Substitutions in a minibinder against a Roseibium DUF2218 protein

The target is a DUF2218 domain-containing protein from Roseibium.

Target sequence: MRHSIKTVVQTESARKYLQQLCKHFAHKVPANWTEEAGSVTFPYGDCTMQATESELVIQCETGEPGNIALLKDVIESHLQKFAWRETPQLIWQEHQAAAS

Starting binder sequence: SEANRREADRMFERVLRRVERRSPRVGRKLRRAFREIMRYARAAGIEIDDETMRQIRAVLHRFVEALEEGEDVERAARRFLDELIDVLDEAAAQ

Modelled complex:
Amino acid sequence: MRHSIKTVVQTESARKYLQQLCKHFAHKVPANWTEEAGSVTFPYGDCTMQATESELVIQCETGEPGNIALLKDVIESHLQKFAWRETPQLIWQEHQAAAS
Amino acid sequence: SEANRREADRMFERVLRRVERRSPRVGRKLRRAFREIMRYARAAGIEIDDETMRQIRAVLHRFVEALEEGEDVERAARRFLDELIDVLDEAAAQ
């Protein structure tokens, strides 16, 4: 059973935050990004990000439901650091899919 | 250890109150960010061993020194968060 979470953050700094998040994690885990898309592979789950001019979409998934809280917490703590001036509130949508 | 975690919590609370007295706005942001970081640390299963505690003390000491030397409180707080989250990210990798 794959568990996924998604948050959409309205921000004019979406591309900046995407790059800051991916660059930070790339020192520790596999990460790849462009100006508009990124991925970060944690030992406990996989996250992808898409940025437009006004939106940052972050999606994460894991096969272990106990890792959902960790995925939320790692993203929230690190984004809050970069988005200090905005103090964004992340609202997560959770979804489950049958594993292949 | 649990003792190290309790000590870290006490040290942070003292520093947070100092920041709040100088700037309530920065203090509120710092308290929120710290709660999120500590929630991440708990979810990641981080144990605060003596080495990690020594690193936390060093981060807090540098922050207090910056405040006492008159550094802008917001800039000092943001650097403190950078350093703290890096200590915890390193501990999570163990």

Every structure and every effect on binding described here is computed, and none is measured.

The first variant carries Y40I. In the parent sequence, meaning the best design so far, Y40 lies on the binder's second helix and rests against target residues L70, D73, V74 and H78. As a result of Y40I, predicted affinity decreases. The variant has no reliable modelled position on the target, so its contacts are unknown, but a short, branched isoleucine probably cannot cover the surface that a tyrosine ring spans. The tyrosine is kept.

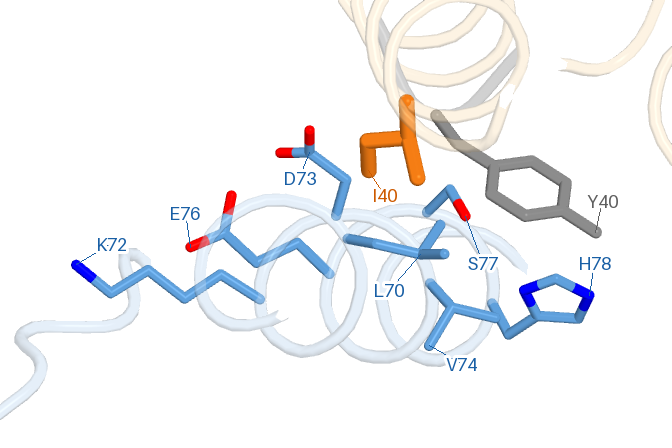
Y40I overlaid on the parent's pose near target L70, D73, V74 and H78, with the old side chain in gray, the new one in orange and target residues in blue. Here and below, any dashes link polar atoms that lie close in one sampled model; a bond that most other predictions lack is treated as absent in the text.

The next substitution, E74Q, is on the binder's fourth helix, where the glutamate lies against target W84 and forms a hydrogen bond with it. Carrying E74Q, the binder is greatly impaired in predicted binding relative to the parent sequence. No dependable complex emerges. Glutamine has nearly the shape of glutamate but no charge, which suggests that the carboxylate matters, perhaps as the stronger acceptor for the tryptophan's ring NH.

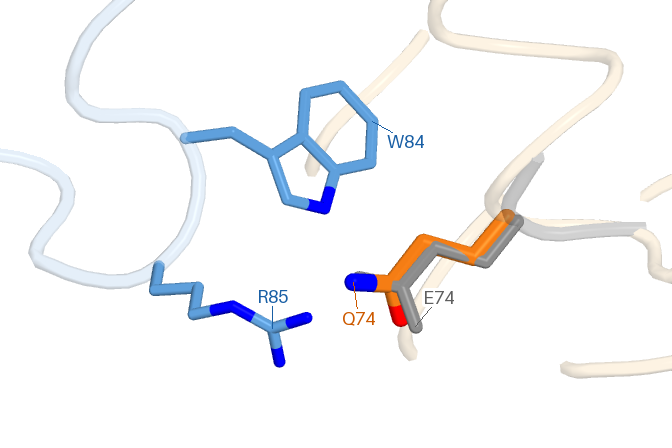
E74Q placed on the parent's pose, beside target W84 and R85.

Farther along the fourth helix, D89E alters an aspartate that hydrogen bonds to target H24 and H78 and touches target K28. The substitution is expected to leave the binder holding the target much less tightly, and the binding arrangement becomes uncertain. Since the charge is preserved, the likely difficulty is reach: one more methylene may carry the carboxylate past the point where it can meet both histidines.

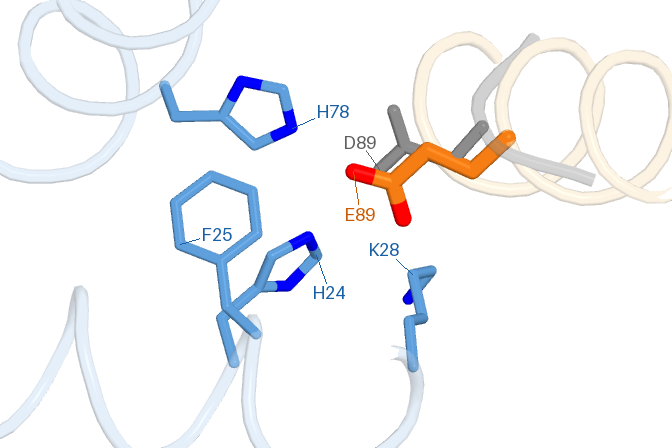
D89E superimposed on the parent's pose, with target H24, F25, K28 and H78.

In the second helix, A43S replaces an alanine that sits against target L70 and D73. The computed outcome for engagement of the target is a large improvement. Serine keeps both contacts and adds a hydrogen bond to D73. Its hydroxyl appears to give the target's carboxylate a partner while taking up little extra room. This variant becomes the parent sequence.

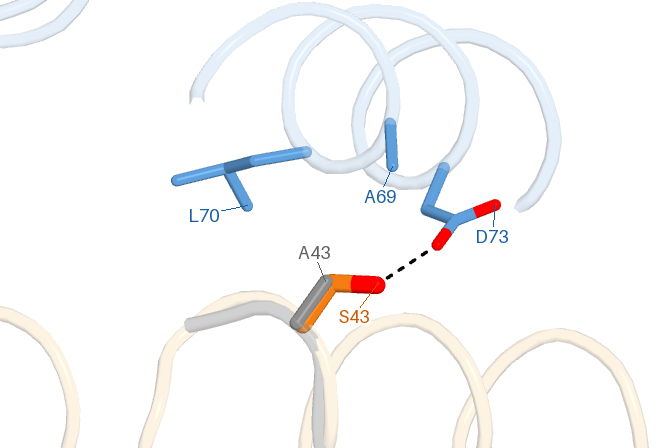
A43S with target A69, L70 and D73.

The substitution I85F concerns a fourth-helix isoleucine that nestles against target S77, H78 and K81. With this change, predicted affinity falls steeply. The variant cannot be placed on the target with confidence. A rigid phenyl ring may be too large for the space among these residues, although the side chain remains hydrophobic. The isoleucine stays.

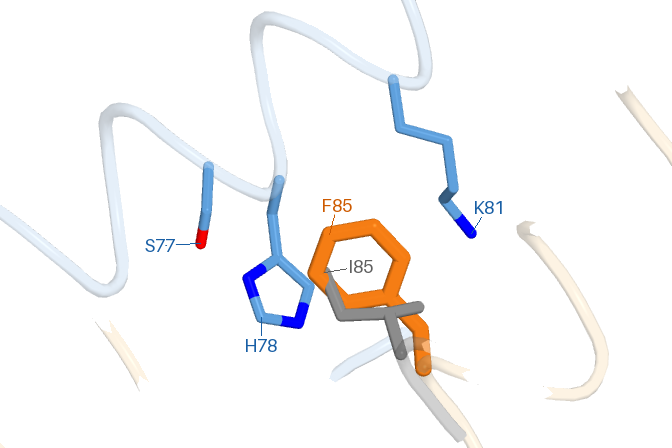
I85F with target S77, H78 and K81.

R78D reverses a charge on the fourth helix. The binder's arginine lies against target W84, close to the like charge of target R85. Relative to the parent sequence, the binder carrying R78D is strongly impaired in modelled binding. Yet the aspartate touches W84, hydrogen bonds to it and forms a salt bridge with R85. Binder K29 also gains contacts with target R85 and T87, including a hydrogen bond to the R85 backbone, while binder E74 loses its hydrogen bond to W84. The contacts do not readily explain the result, though the bond from E74 and a long side chain beside the tryptophan may be worth more than everything gained. R78 is retained.

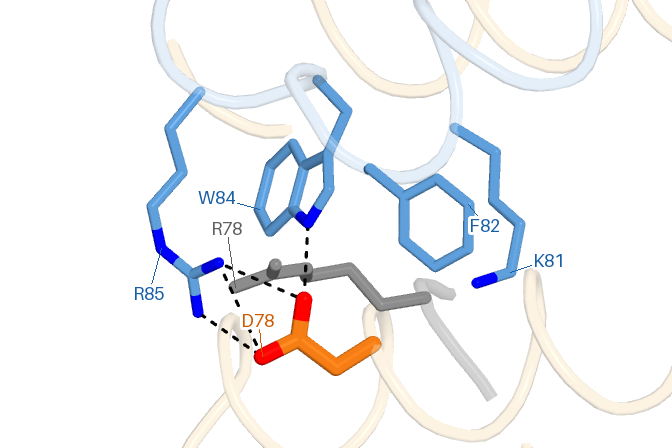
R78D with target K81, F82, W84 and R85.

Y40I is now made in the parent sequence containing S43, again removing the ring that meets target L70, D73, V74 and H78. The prediction is that it leaves the binder attached far less tightly. No trustworthy pose is found. The serine one helical turn away apparently cannot make up for the missing tyrosine.

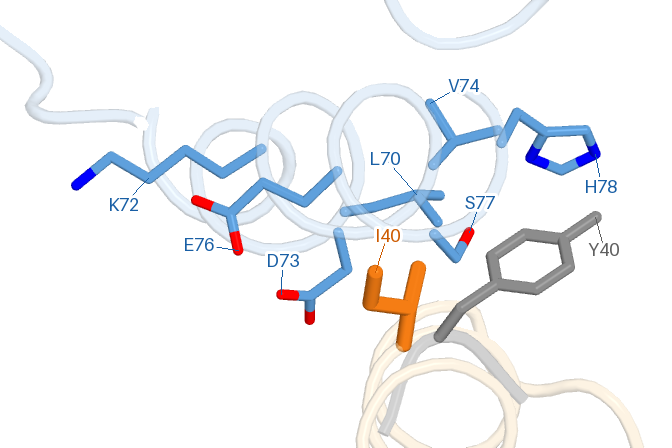
Y40I set onto the parent's pose, facing target L70, D73, V74 and H78.

R78N puts a neutral amide in place of the binder arginine that flanks target W84 and approaches target R85. For engagement of the target, the predicted outcome is a large loss, with no well-defined complex to inspect. Both asparagine and aspartate remove the pairing of like charges, and both are much shorter than arginine. The long side chain against W84 therefore seems to outweigh any repulsion from R85.

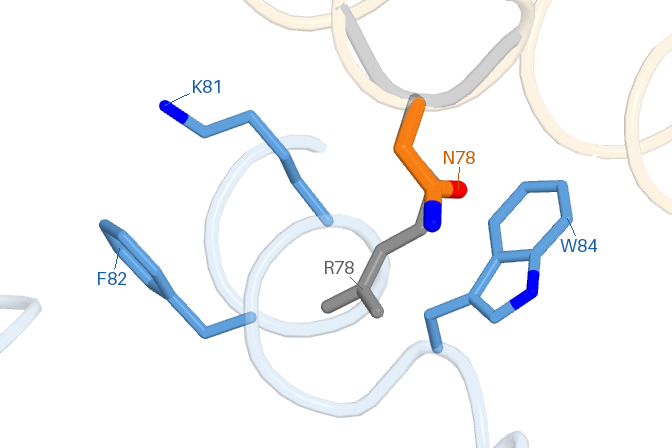
R78N overlaid on the parent's pose, near target K81, F82 and W84.

A33V enlarges a second-helix alanine that has no persistent contact with the target. As a result, computed affinity decreases sharply. The placement of the variant is unreliable, and no lost contact accounts for the effect. Valine is bulkier and less favorable in a helix than alanine, so it may disturb the binder's own packing or crowd the nearby target W84. The alanine is kept.

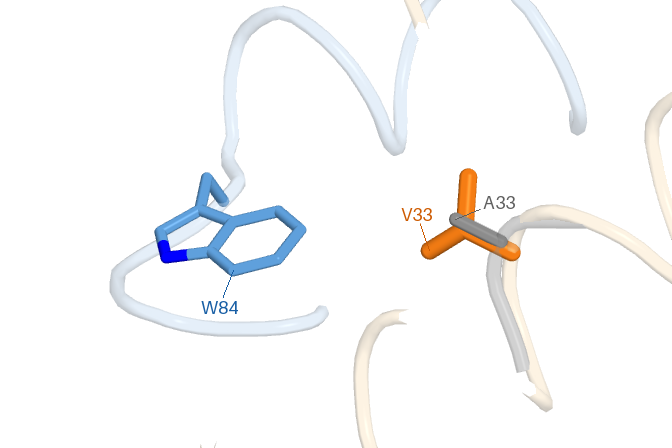
A33V placed on the parent's pose, with target W84.

One turn along the same helix, E36L replaces a glutamate that, in the current parent sequence, touches only target Q80. Carrying E36L, the binder is greatly improved in predicted binding. Leucine lies against both S77 and Q80 of the target, and binder R32 gains a hydrogen bond to the backbone of target P88. A nonpolar side chain can evidently suit a polar patch, probably by covering its carbon atoms without the cost of stripping water from a charge. Removing an acid near target E76 may also help. E36L joins A43S in the parent sequence.

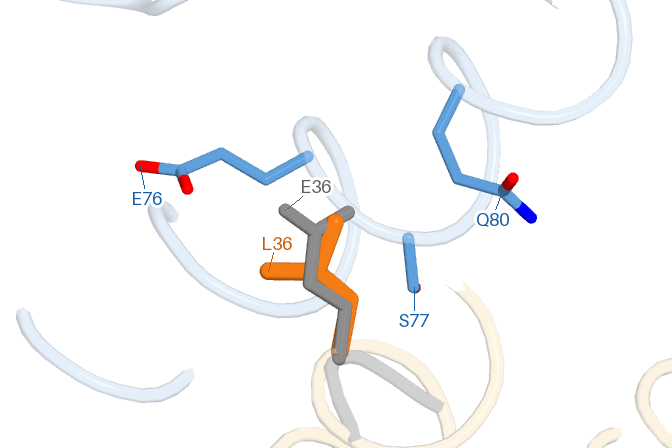
E36L with target E76, S77 and Q80.

R78N is made again in this new background, where the binder's arginine still rests on target W84. The substitution probably leaves the binder gripping the target less tightly, according to the prediction. This time the complex can be examined: the asparagine has no contact with W84 and only grazes target K81. Binder A77 now touches W84 and binder L81 touches K81, but binder K29 loses its hydrogen bond to the W84 backbone. As with aspartate, shortening residue 78 seems to unsettle the bonds that its neighbors make to the tryptophan. The arginine stays.

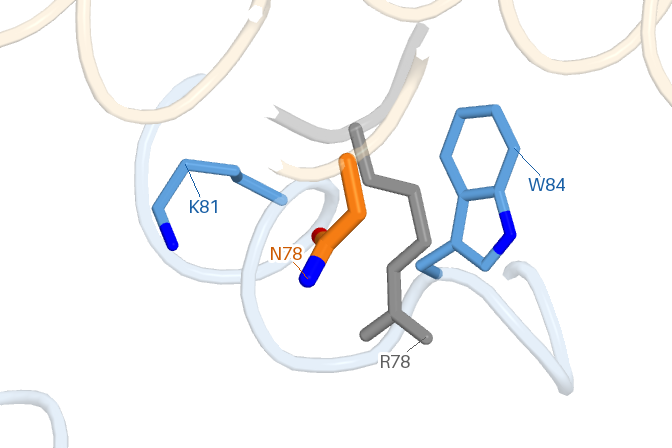
R78N with target K81 and W84.

Y40I is next combined with L36 and S43, which flank the tyrosine as it lies across target L70, D73, V74 and H78. The modelled outcome for engagement of the target is a large loss, and the pose is again indeterminate. Even with better neighbors on both sides, the helix appears to depend on the tyrosine.

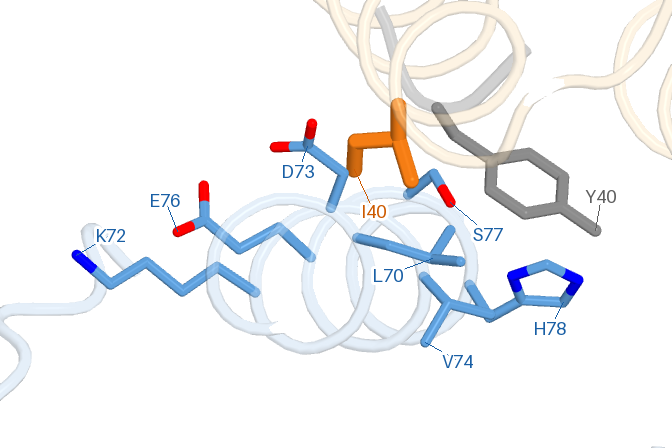
Y40I superimposed on the parent's pose, near target L70, D73, V74 and H78.

E74N shortens and neutralizes the binder glutamate that touches and hydrogen bonds to target W84. As a result of E74N, expected affinity drops greatly. The calculation gives no credible arrangement of the two chains. Like glutamine, asparagine lacks the carboxylate, and it may also fall short of the tryptophan.

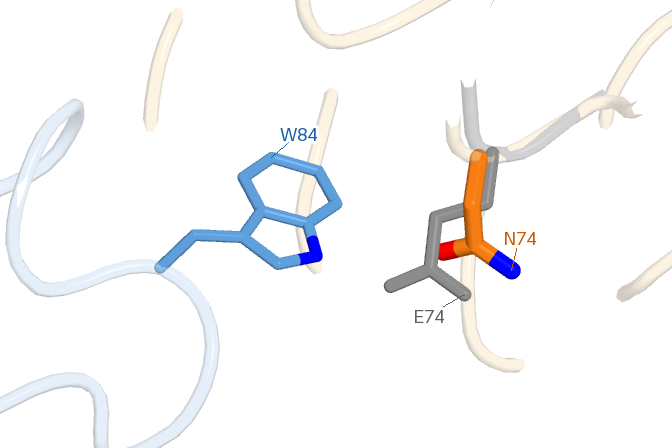
E74N set onto the parent's pose, beside target W84.

S43I exchanges the binder serine, which contacts target L70 and D73 and hydrogen bonds to the latter, for a larger hydrophobic residue. With it, the binder is severely impaired in computed binding compared with the parent sequence. Isoleucine touches L70 but loses D73 altogether, and the hydrogen bond from binder R32 to the target P88 backbone also disappears. Alanine reaches D73 without a hydroxyl, so isoleucine's bulk probably adds to the cost of the lost bond, perhaps by shifting the helix. Serine is retained.

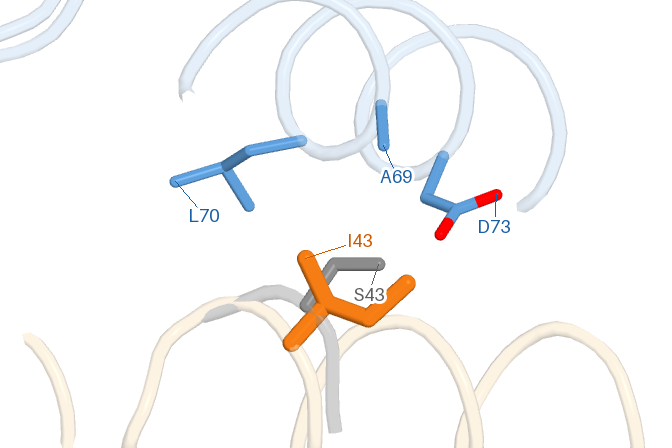
S43I with target A69, L70 and D73.

D9E lengthens an aspartate on the binder's first helix that makes no lasting contact with the target. The substitution is predicted to leave the binder holding the target about as tightly as before. Glutamate makes no lasting contact either, and a conservative change away from the interface presumably has little to disturb. The parent sequence keeps D9.

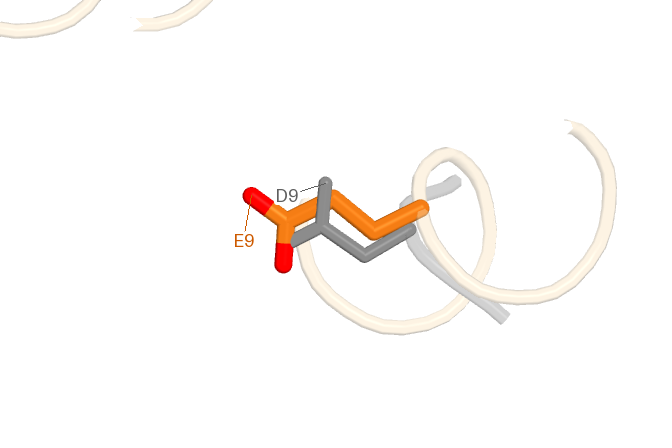
D9E, with no target residue near enough to be drawn.

Y40H offers a different aromatic ring in place of the binder tyrosine that spans target L70, D73, V74 and H78. The predicted outcome for engagement of the target is a large loss. The complex is too uncertain for its contacts to be read. Aromatic character alone seems insufficient, possibly because the smaller, more polar imidazole covers L70 and V74 poorly.

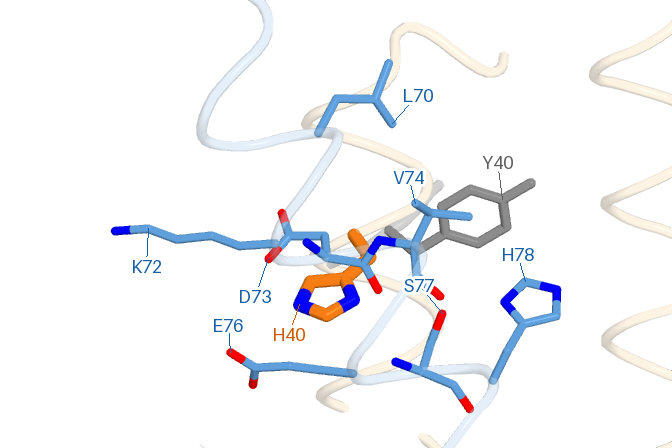
Y40H overlaid on the parent's pose, facing target L70, D73, V74 and H78.

E74Y introduces an aromatic side chain where the binder's glutamate lies against target W84 and hydrogen bonds to it. As a result, modelled affinity decreases greatly, and no convincing pose remains. Tyrosine could in principle stack with a tryptophan, but it shares with glutamine and asparagine the absence of a negative charge. Together the three variants point to a need for the carboxylate.

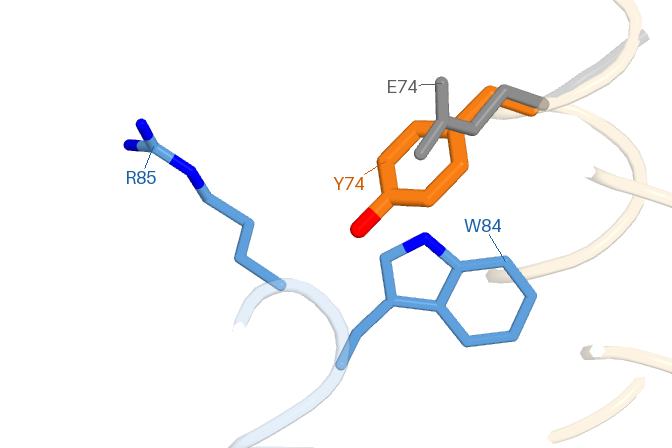
E74Y placed on the parent's pose, with target W84 and R85.

Y40L substitutes leucine for the binder tyrosine in contact with target L70, D73, V74 and H78. Carrying Y40L, the binder is greatly impaired in expected binding relative to the parent sequence. Its position on the target is unresolved. Leucine suits a helix well, so isoleucine's poorer helix propensity is unlikely to be the whole explanation at this site. Isoleucine, histidine and leucine are all smaller than tyrosine, and the site probably needs its breadth and reach.

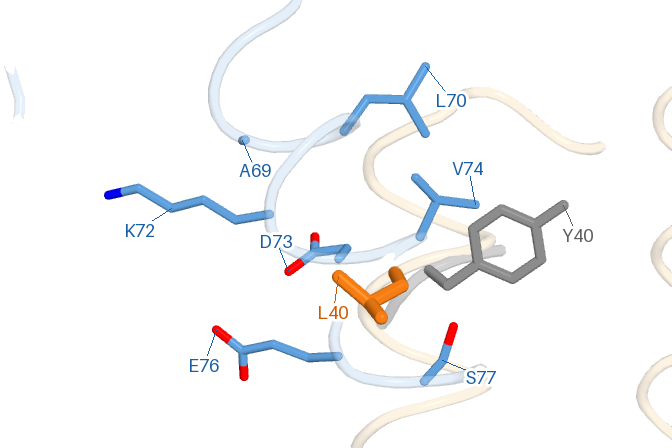
Y40L superimposed on the parent's pose, near target L70, D73, V74 and S77.

L36V shortens the binder leucine that rests against target S77 and Q80. The substitution probably leaves the binder less tightly bound, as computed. Valine keeps S77 and touches target E76, but no longer reaches Q80. Glutamate in the earlier parent touches Q80 without S77, so leucine's advantage may lie in being nonpolar and long enough to cover both. The leucine is kept.

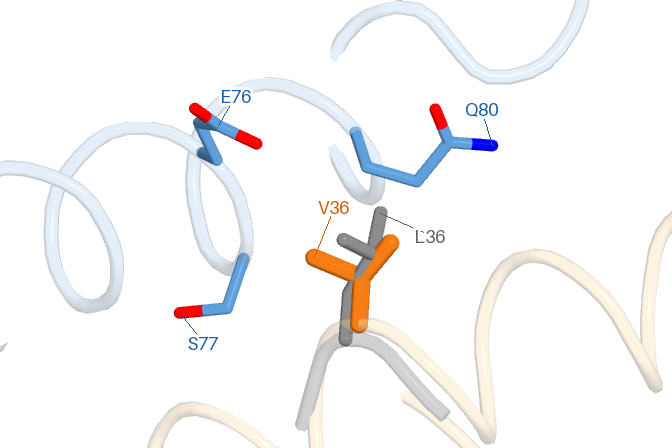
L36V with target E76, S77 and Q80.

The best design overall carries A43S and E36L. It is predicted to bind far better than the starting design, and its interface is modelled with confidence.

Final binder sequence: SEANRREADRMFERVLRRVERRSPRVGRKLRRAFRLIMRYARSAGIEIDDETMRQIRAVLHRFVEALEEGEDVERAARRFLDELIDVLDEAAAQ

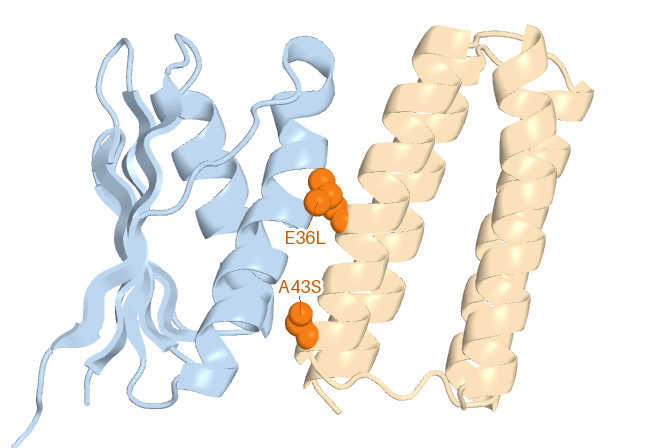
The whole final complex, with the target in pale blue, the binder in pale orange and the side chains that differ from the start as orange spheres.

The predictions favor a binder that lays two helices along the target surface from L70 to W84. On the binder's second helix, they favor tyrosine at 40 across target L70, D73, V74 and H78, a small hydrogen-bond donor at 43 for target D73, and leucine at 36 over target S77 and Q80. On the fourth helix, they favor glutamate at 74 and the long arginine at 78 beside target W84, isoleucine at 85 against target S77, H78 and K81, and the short aspartate at 89 between target H24 and H78.

Other modelled contacts persist but are not tested by substitution. Binder R39 forms salt bridges with target D73 and E76, and binder D82 forms one with target K81. Binder K29 and L81 rest against target W84, with K29 also bonding to its backbone.

The predictions disfavor smaller side chains at binder positions 36, 40 and 78, added bulk at 33, 43 and 85, a longer acid at 89, and loss of the charge at 74. They also caution against shortening R78 to win a salt bridge, since the residues gathered around target W84 appear to work together.